Changing a nanobody against a DUF2922 protein

The surface this nanobody covers is a helix and its neighbouring strands and loops on a DUF2922 domain-containing protein from Isachenkonia alkalipeptolytica. All structures and binding outcomes here come from computation, and none has been measured.

Target: MPRLEMNFINSEGSRTRLSMNDAREDLTGNEVKNAMETIIDQDVFDFTQAQSARLVRTTYEDIDLPVE

Starting nanobody: QVQLQESGGGLVQAGGSLTLSCAVSGLTFSTYAMGWFRQAPGKEREFVAAITSRRGNTYYTDSVKGRFTISRDNAKNTVFLQMNSLKPEDTAVYYCAALKSLLRIIVQGRDSSAYWGQGTQVTVSS

Folding the sequences together gives this model.
């Protein structure tokens, strides 16, 4: 399941990233905007603007080591 | 004991209106985000609308924007859903929820700490 990264700007113009694991695969842009606005509405972090967001997936690939 | 009781459901013709109410007891209502969800037969429960506790900001699923309005009255521990321009596809059991994390509902699709009502049936005939 992907990780949602959300970038915010505070009242001083500084950027802060918050992340949530186990994000839904089918998240829409509107749903992400709504999620970011709920964080701003809580006013815990002094955020004033939702700047950007992305879904991040990590994949792993096994690398065969040479036999000695 | 936390209780959420929905009311106001019923049968209505397409284009009509209904107001759902949810009376909440057993918690500090003013500190909870409140939401409405619905479940049609054979489908998963889906998010409809939510209202935050502090600022009263509202959020809606796309299919109901402009037609439904969520509101709350903290003095009466009640949340409302005004449903206008109803369509047959709005037919469902509507559930009220007290949410500890609207963020987790939106992003993860679950909030295991939410309290749920028993539901009220809304049927929209064509």
């Amino acid at each position: 399941m992907p990780r949602l990264e959300m970038n915010f700007i505070n009242s001083e113009g500084s950027r802060t990233r918050l992340s949530m694991n186990d994000a839904r695969e089918d998240l829409t842009g509107n749903e992400v905007k709504n999620a970011m606005e709920t964080i701003i509405d809580q006013d815990v972090f002094d955020f004033t603007q939702a700047q950007s967001a992305r879904l991040v997936r990590t994949t792993y690939e096994d690398i065969d080591l040479p036999v000695e | 004991q936390v209780q959420l009781q929905e009311s106001g459901g019923g049968l209505v013709q397409a284009g009509g209106s209904l107001t759902l109410s949810c009376a909440v007891s057993g918690l500090t209502f003013s500190t909870y985000a409140m939401g409405w969800f619905r479940q049609a037969p054979g489908k998963e429960r889906e998010f409809v609308a939510a209202i935050t506790s502090r600022r009263g900001n509202t959020y809606y699923t796309d299919s109901v924007k402009g037609r439904f309005t969520i509101s709350r009255d903290n003095a009466k521990n009640t949340v409302f859903l005004q449903m206008n321009s109803l369509k047959p596809e709005d037919t469902a059991v509507y559930y009220c929820a007290a949410l500890k994390s609207l963020l987790r509902i939106i992003v993860q699709g679950r909030d295991s700490s939410a309290y749920w009502g028993q539901g009220t049936q809304v049927t929209v005939s064509s």

Numbering runs sequentially along each chain, with no antibody scheme. The nanobody's CDR2 lies along the target's helix around Asn34 to Asp41, while CDR3 reaches from that helix to the stretch from Met20 to Arg24. Each mutant is compared with the baseline, the best design so far, and every changed residue belongs to the binder.

1. Adding Tyr59→Leu should make binding weaker. In CDR2, the tyrosine rests against the target's Asn34, Glu37 and Thr38, whereas the mutant cannot be placed reliably. Leucine has neither the ring nor the hydroxyl, and is probably a poorer match for this polar patch.

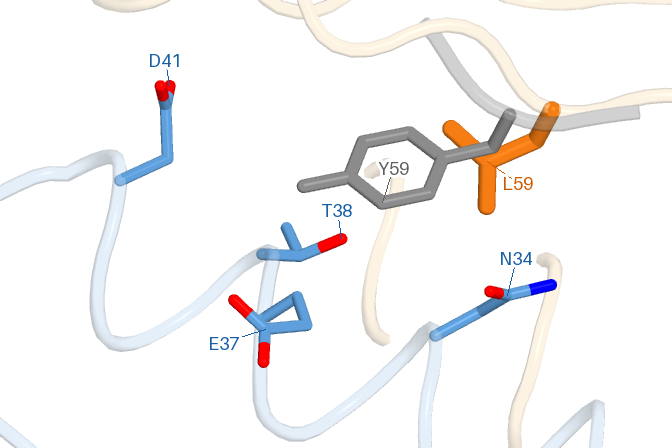
Tyr59→Leu beside target Asn34, Glu37, Thr38 and Asp41, with the old side chain gray, the new one orange and target residues blue. Throughout, dashed lines are the polar contacts of just the one model drawn; the text counts only contacts that most of the models share.

2. As a result of Thr52→Ser/Gln108→Gly/Gly109→Phe/Arg110→Ser, much predicted affinity is lost. Gln108 in CDR3 lies against the target's Met20 and hydrogen-bonds to the backbone of Asn21, and glycine has no side chain for either job. The other three positions only graze the target. With no dependable model of the complex, no single change can be blamed.

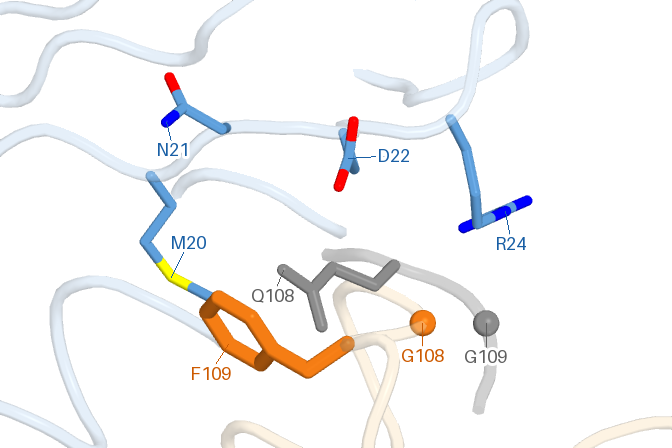
Gln108→Gly and Gly109→Phe, laid onto the earlier design's pose, near target Met20, Asn21, Asp22 and Arg24.

3. Introduced into this binder, Thr52→Lys/Arg54→Tyr/Arg55→Tyr/Arg104→Gln is a major predicted setback. In the baseline, Arg54 hydrogen-bonds to the backbone of the target's Gln42 and Arg55 leans on Asp41. The mutant's binding mode is uncertain. Removing both arginines beside an acidic patch may hurt, but so may the other changes.

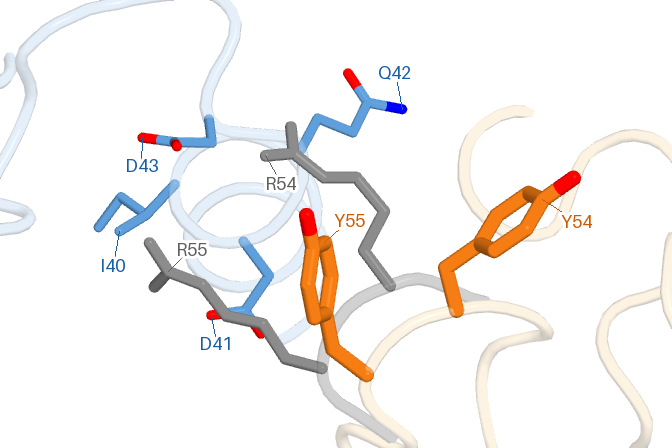
Arg54→Tyr and Arg55→Tyr near target Ile40, Asp41, Gln42 and Asp43.

4. In comparison to the baseline, the binder carrying Ile106→Tyr shows a large loss of predicted affinity. This CDR3 isoleucine sits against the target's Glu31, Asn34 and Ala35, while its backbone hydrogen-bonds to Arg24. No convincing complex emerges with tyrosine, which is probably too bulky to sit so close to the helix.

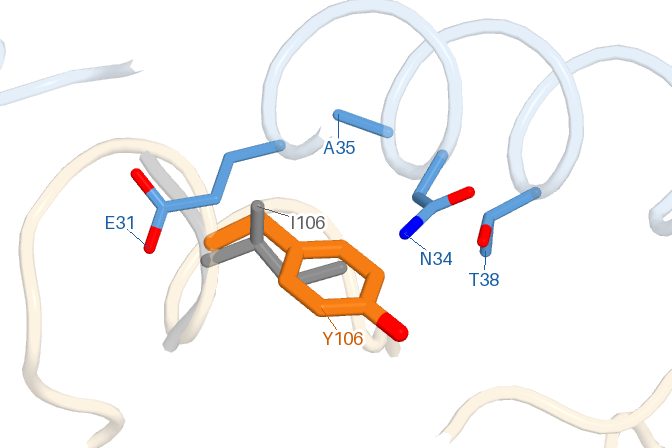
Ile106→Tyr against target Glu31, Asn34, Ala35 and Thr38.

5. Judged against the baseline, Leu103→Tyr confers improved predicted binding. Old and new side chains both reach from CDR3 to the target's Met20, Ala35 and Ile39, so the likely explanation is that a ring fills this hydrophobic pocket more completely. The gain comes even though the binder's Arg54 loses its hydrogen bond to the Gln42 backbone. This mutant becomes the baseline.

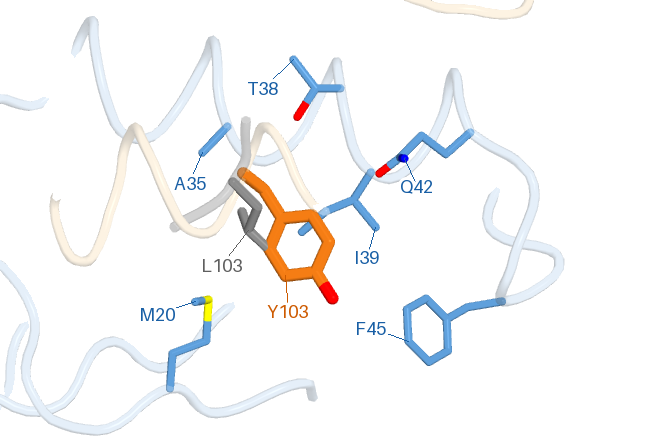
Leu103→Tyr among target Met20, Ala35, Thr38, Ile39, Gln42 and Phe45.

6. Should the binder carry Arg55→Leu/Tyr59→Thr, its affinity is expected to fall. In the current baseline, Arg55 forms a salt bridge with the target's Asp41. Leucine gives that up, though it keeps the backbone hydrogen bond and close contact. Thr59 trades the ring's contact with target Asn34 and Thr38 for a hydrogen bond to Asn34. Either change could be responsible, and neither is kept.

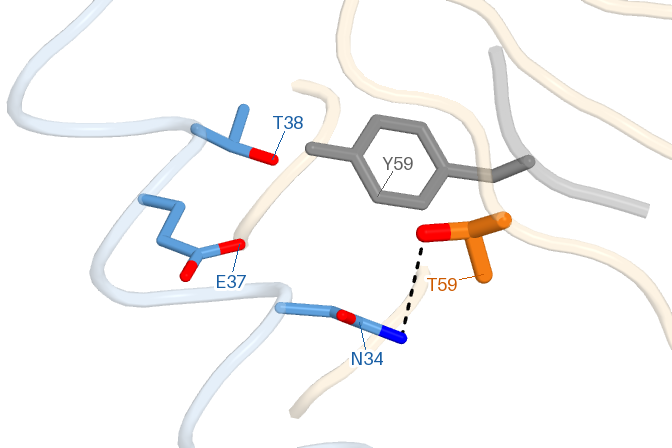
Tyr59→Thr beside target Asn34, Glu37 and Thr38.

7. Adding Asn57→Tyr should make binding essentially no different. In these models both side chains merely brush the target's Asp41, so the CDR2 ring seems to have little to work with. The binder's Arg54 regains its hydrogen bond to the Gln42 backbone without any clear benefit, and the baseline stays.

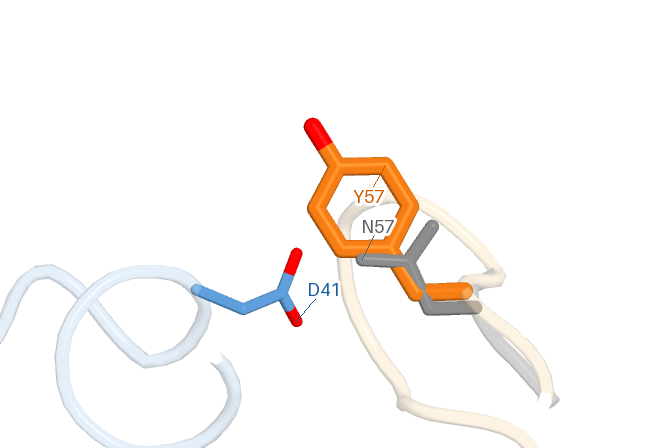
Asn57→Tyr near target Asp41.

8. As a result of Ser53→Ala/Arg55→Leu, predicted affinity is gained. Position 53 hardly meets the target's Asp41 before or after. Leu55 again drops the salt bridge while keeping the backbone hydrogen bond and contact with Asp41, and the binder's Arg54 picks up a hydrogen bond to the Ile40 backbone. The salt bridge therefore looks dispensable, and CDR2 may settle better against the end of the helix. Both changes enter the baseline, their separate shares unknown.

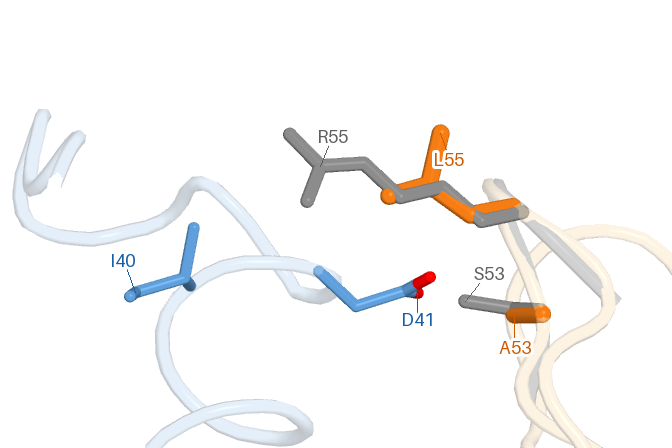
Ser53→Ala and Arg55→Leu near target Ile40 and Asp41.

9. Introduced into this binder, Thr58→Pro is predicted to be roughly neutral. Neither residue makes lasting contact with the target. The binder's nearby Arg54 loses its hold on Ile40 and Asp41, and the contacts do not explain why that costs so little. Proline is not carried forward.

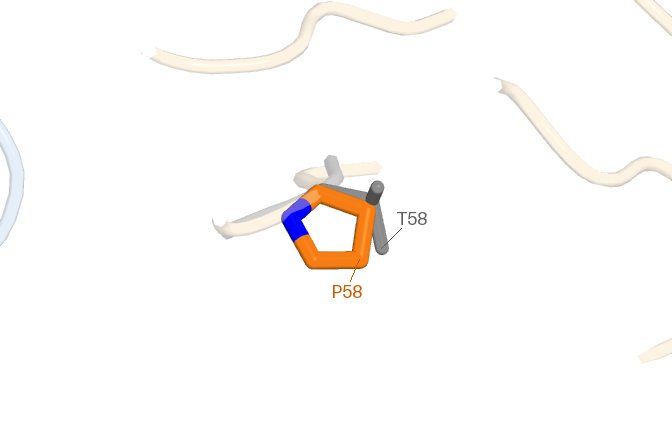
Thr58→Pro, with no target residue close enough to be drawn.

10. In comparison to the baseline, the binder carrying Asn57→Arg/Arg104→Met/Ile106→Pro/Gly109→Arg shows a severe loss of predicted affinity. Its placement is unresolved. In the baseline, Arg104 rests on the target's Met20, and Ile106 touches the helix and bonds to Arg24 through its backbone. Proline lacks a backbone NH and restricts loop shape, making it a reasonable suspect, though it is not tested alone.

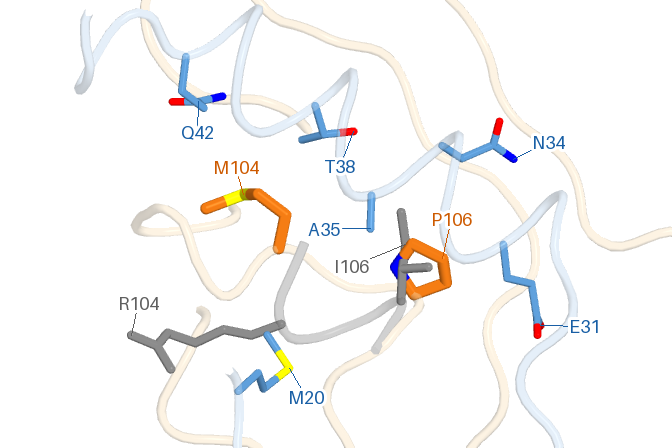
Ile106→Pro and Arg104→Met near target Met20, Glu31, Asn34, Ala35, Thr38 and Gln42.

11. Judged against the baseline, Tyr59→Thr confers greatly diminished predicted binding. Here the tyrosine covers the target's Asn34 and Thr38 and hydrogen-bonds to Glu37. Threonine touches and hydrogen-bonds to Asn34 alone. In this setting, the shorter side chain apparently leaves too much of the helix uncovered.

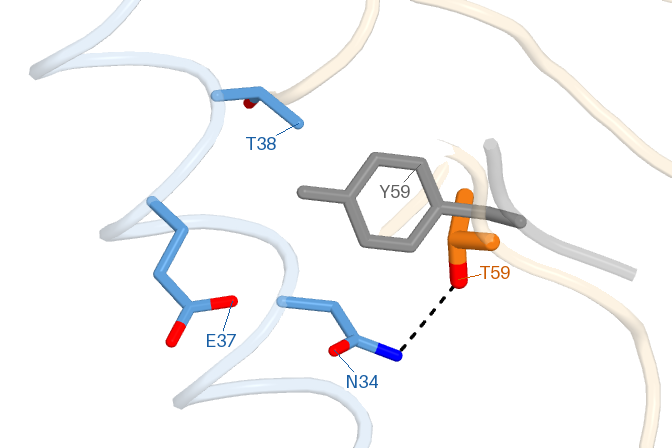
Tyr59→Thr on its own, beside target Asn34, Glu37 and Thr38.

12. Should the binder carry Thr52→Ser/Leu55→Arg/Arg104→Gly/Gln108→Phe, its affinity is expected to drop. The nanobody docks differently, with Phe108 against the target's Leu18, Met20, Ile39, Val44 and Phe45, and Arg55 leaving Asp41 for a salt bridge with Asp22. Ser52 lacks the threonine's contact with Thr38 and hydrogen bond to Asp41, and Gly104 no longer reaches Met20. The new hydrophobic contacts do not seem to repay the loss of the original arrangement.

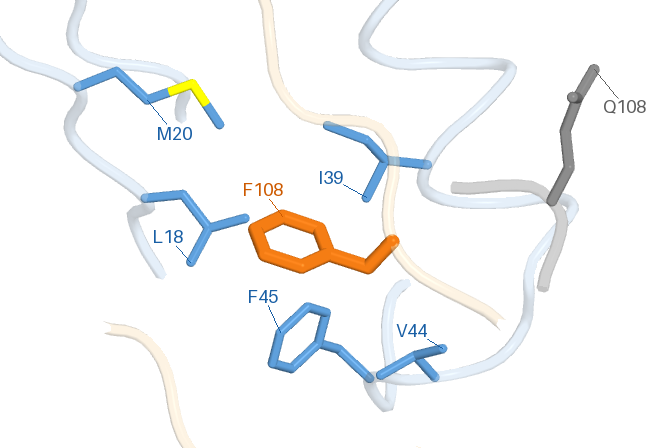
Gln108→Phe, with the old binder laid onto the new pose, among target Leu18, Met20, Ile39, Val44 and Phe45.

13. Adding Asn57→Tyr/Tyr59→Thr/Tyr103→Phe/Gly109→Asn should make binding tighter. Phe103 keeps the target's Met20, Ala35 and Ile39 and also reaches Met6, a nonpolar setting that plausibly suits a ring without a hydroxyl. Asn109 settles against Arg24. Thr59 again holds only Asn34, but Tyr57 now lies on Glu37, which may explain why a change that is costly alone is tolerated here. Elsewhere, the binder's Ala53 gains a backbone hydrogen bond to Asp41 and Arg54 a salt bridge with Asp43. Its Lys100 loses a backbone hydrogen bond to Gln42, and Arg104 and Val107 leave Met20. All four changes join the baseline, and the credit belongs to the set.

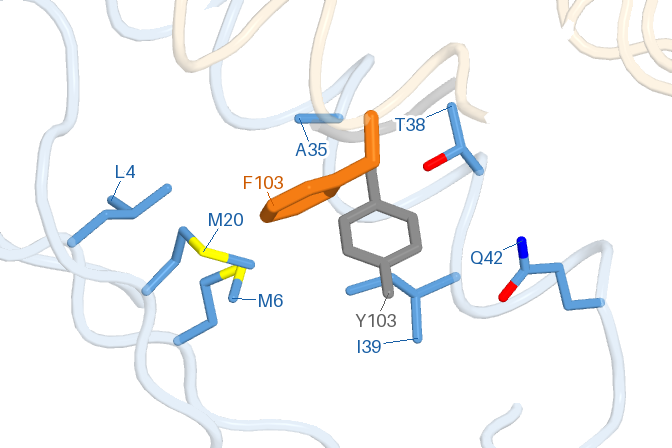
Tyr103→Phe among target Leu4, Met6, Met20, Ala35, Thr38, Ile39 and Gln42.

14. As a result of Arg54→Tyr/Leu55→Ser/Thr59→Ser/Phe103→Trp, predicted affinity falls sharply. No trustworthy bound arrangement is found. Tyrosine cannot replace Arg54's salt bridge with the target's Asp43, the serines offer less surface to Asp41 and Asn34, and tryptophan may overfill the pocket. These possibilities cannot be separated.

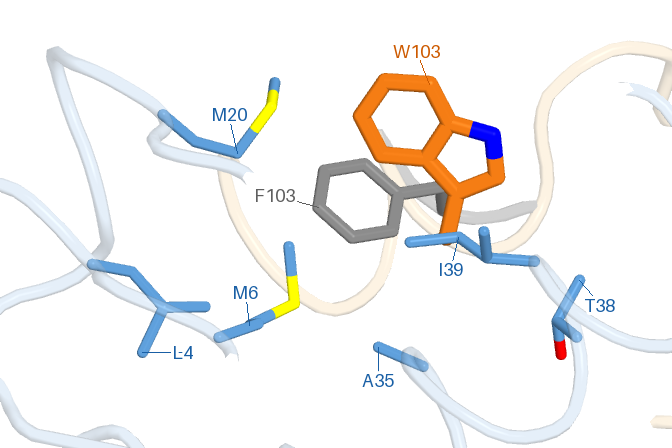
Phe103→Trp among target Leu4, Met6, Met20, Ala35, Thr38 and Ile39.

15. Introduced into this binder, Phe103→Ala is a large setback for predicted binding. Alanine keeps the target's Ile39 but loses Met6, Met20 and Ala35. The binder's Val107 returns to Met20 without making up the difference. As a lone change, this is good evidence that the pocket needs filling.

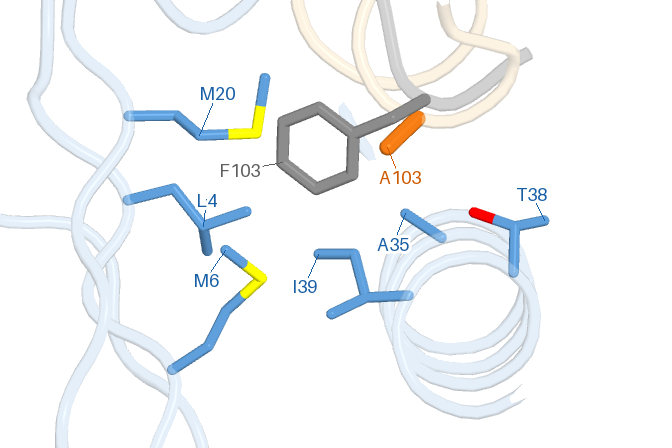
Phe103→Ala among target Leu4, Met6, Met20, Ala35, Thr38 and Ile39.

16. In comparison to the baseline, the binder carrying Thr52→Lys/Ile106→Trp shows a steep loss of predicted affinity. The complex cannot be modelled with any certainty. Thr52 fits against the target's Thr38 and hydrogen-bonds to Asp41, while Ile106 fits against Glu31, Asn34 and Ala35. Both replacements are much larger, so crowding at either site is plausible, in line with the earlier tyrosine at 106.

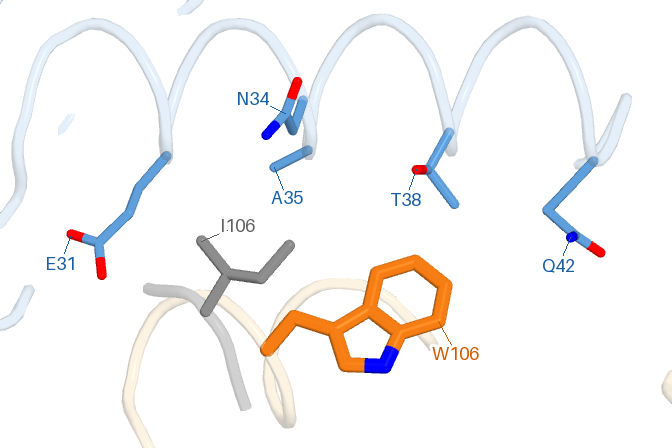
Ile106→Trp against target Glu31, Asn34, Ala35, Thr38 and Gln42.

The best design overall is mutant 13, which carries Ser53→Ala/Arg55→Leu/Asn57→Tyr/Tyr59→Thr/Leu103→Phe/Gly109→Asn relative to the start. It is predicted to bind far better than the starting nanobody, and its interface is modelled with confidence.

Final nanobody: QVQLQESGGGLVQAGGSLTLSCAVSGLTFSTYAMGWFRQAPGKEREFVAAITARLGYTTYTDSVKGRFTISRDNAKNTVFLQMNSLKPEDTAVYYCAALKSLFRIIVQNRDSSAYWGQGTQVTVSS

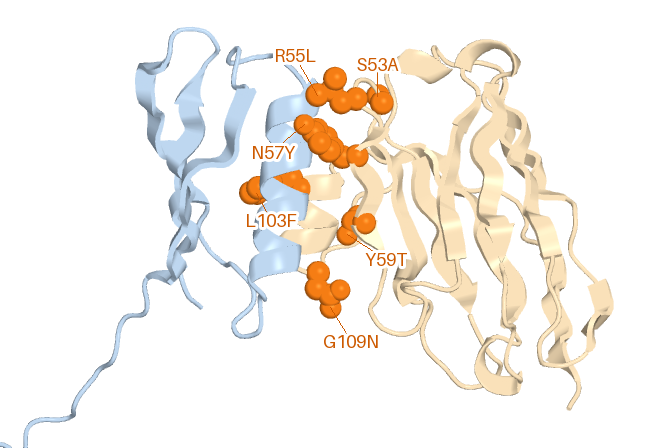
The whole final complex, with the target pale blue, the binder pale orange and the side chains that differ from the start as orange spheres.

In CDR3, the predictions favor a phenylalanine or tyrosine ring at 103, in the pocket formed by the target's Met6, Met20, Ala35 and Ile39. They also favor keeping a compact hydrophobic residue, isoleucine, at 106 against the helix. The binder's Ile106 and Val107 hold target Arg24 through backbone hydrogen bonds. Around them, Leu102 meets Thr38, Gln108 meets Met20 and Asn21, and Arg110 pairs with Asp22, though none of these three is tested alone.

In CDR2, the favored designs surround the target's Asp41 with hydrogen bonds from Thr52 and the backbone of residues 53 to 55. The best has arginine at 54 to pair with Asp43, while 55 needs no charge. A tyrosine reaching the target's Glu37 region, from either 59 or 57, also appears valuable.

The predictions argue against emptying the pocket at 103, putting a large ring at 106, or shortening Tyr59 with nothing to cover for it. Lysine at 52, tyrosine at 54, tryptophan at 103 and proline at 106 appear only in poorly performing combinations, so they are suspect but individually unproven.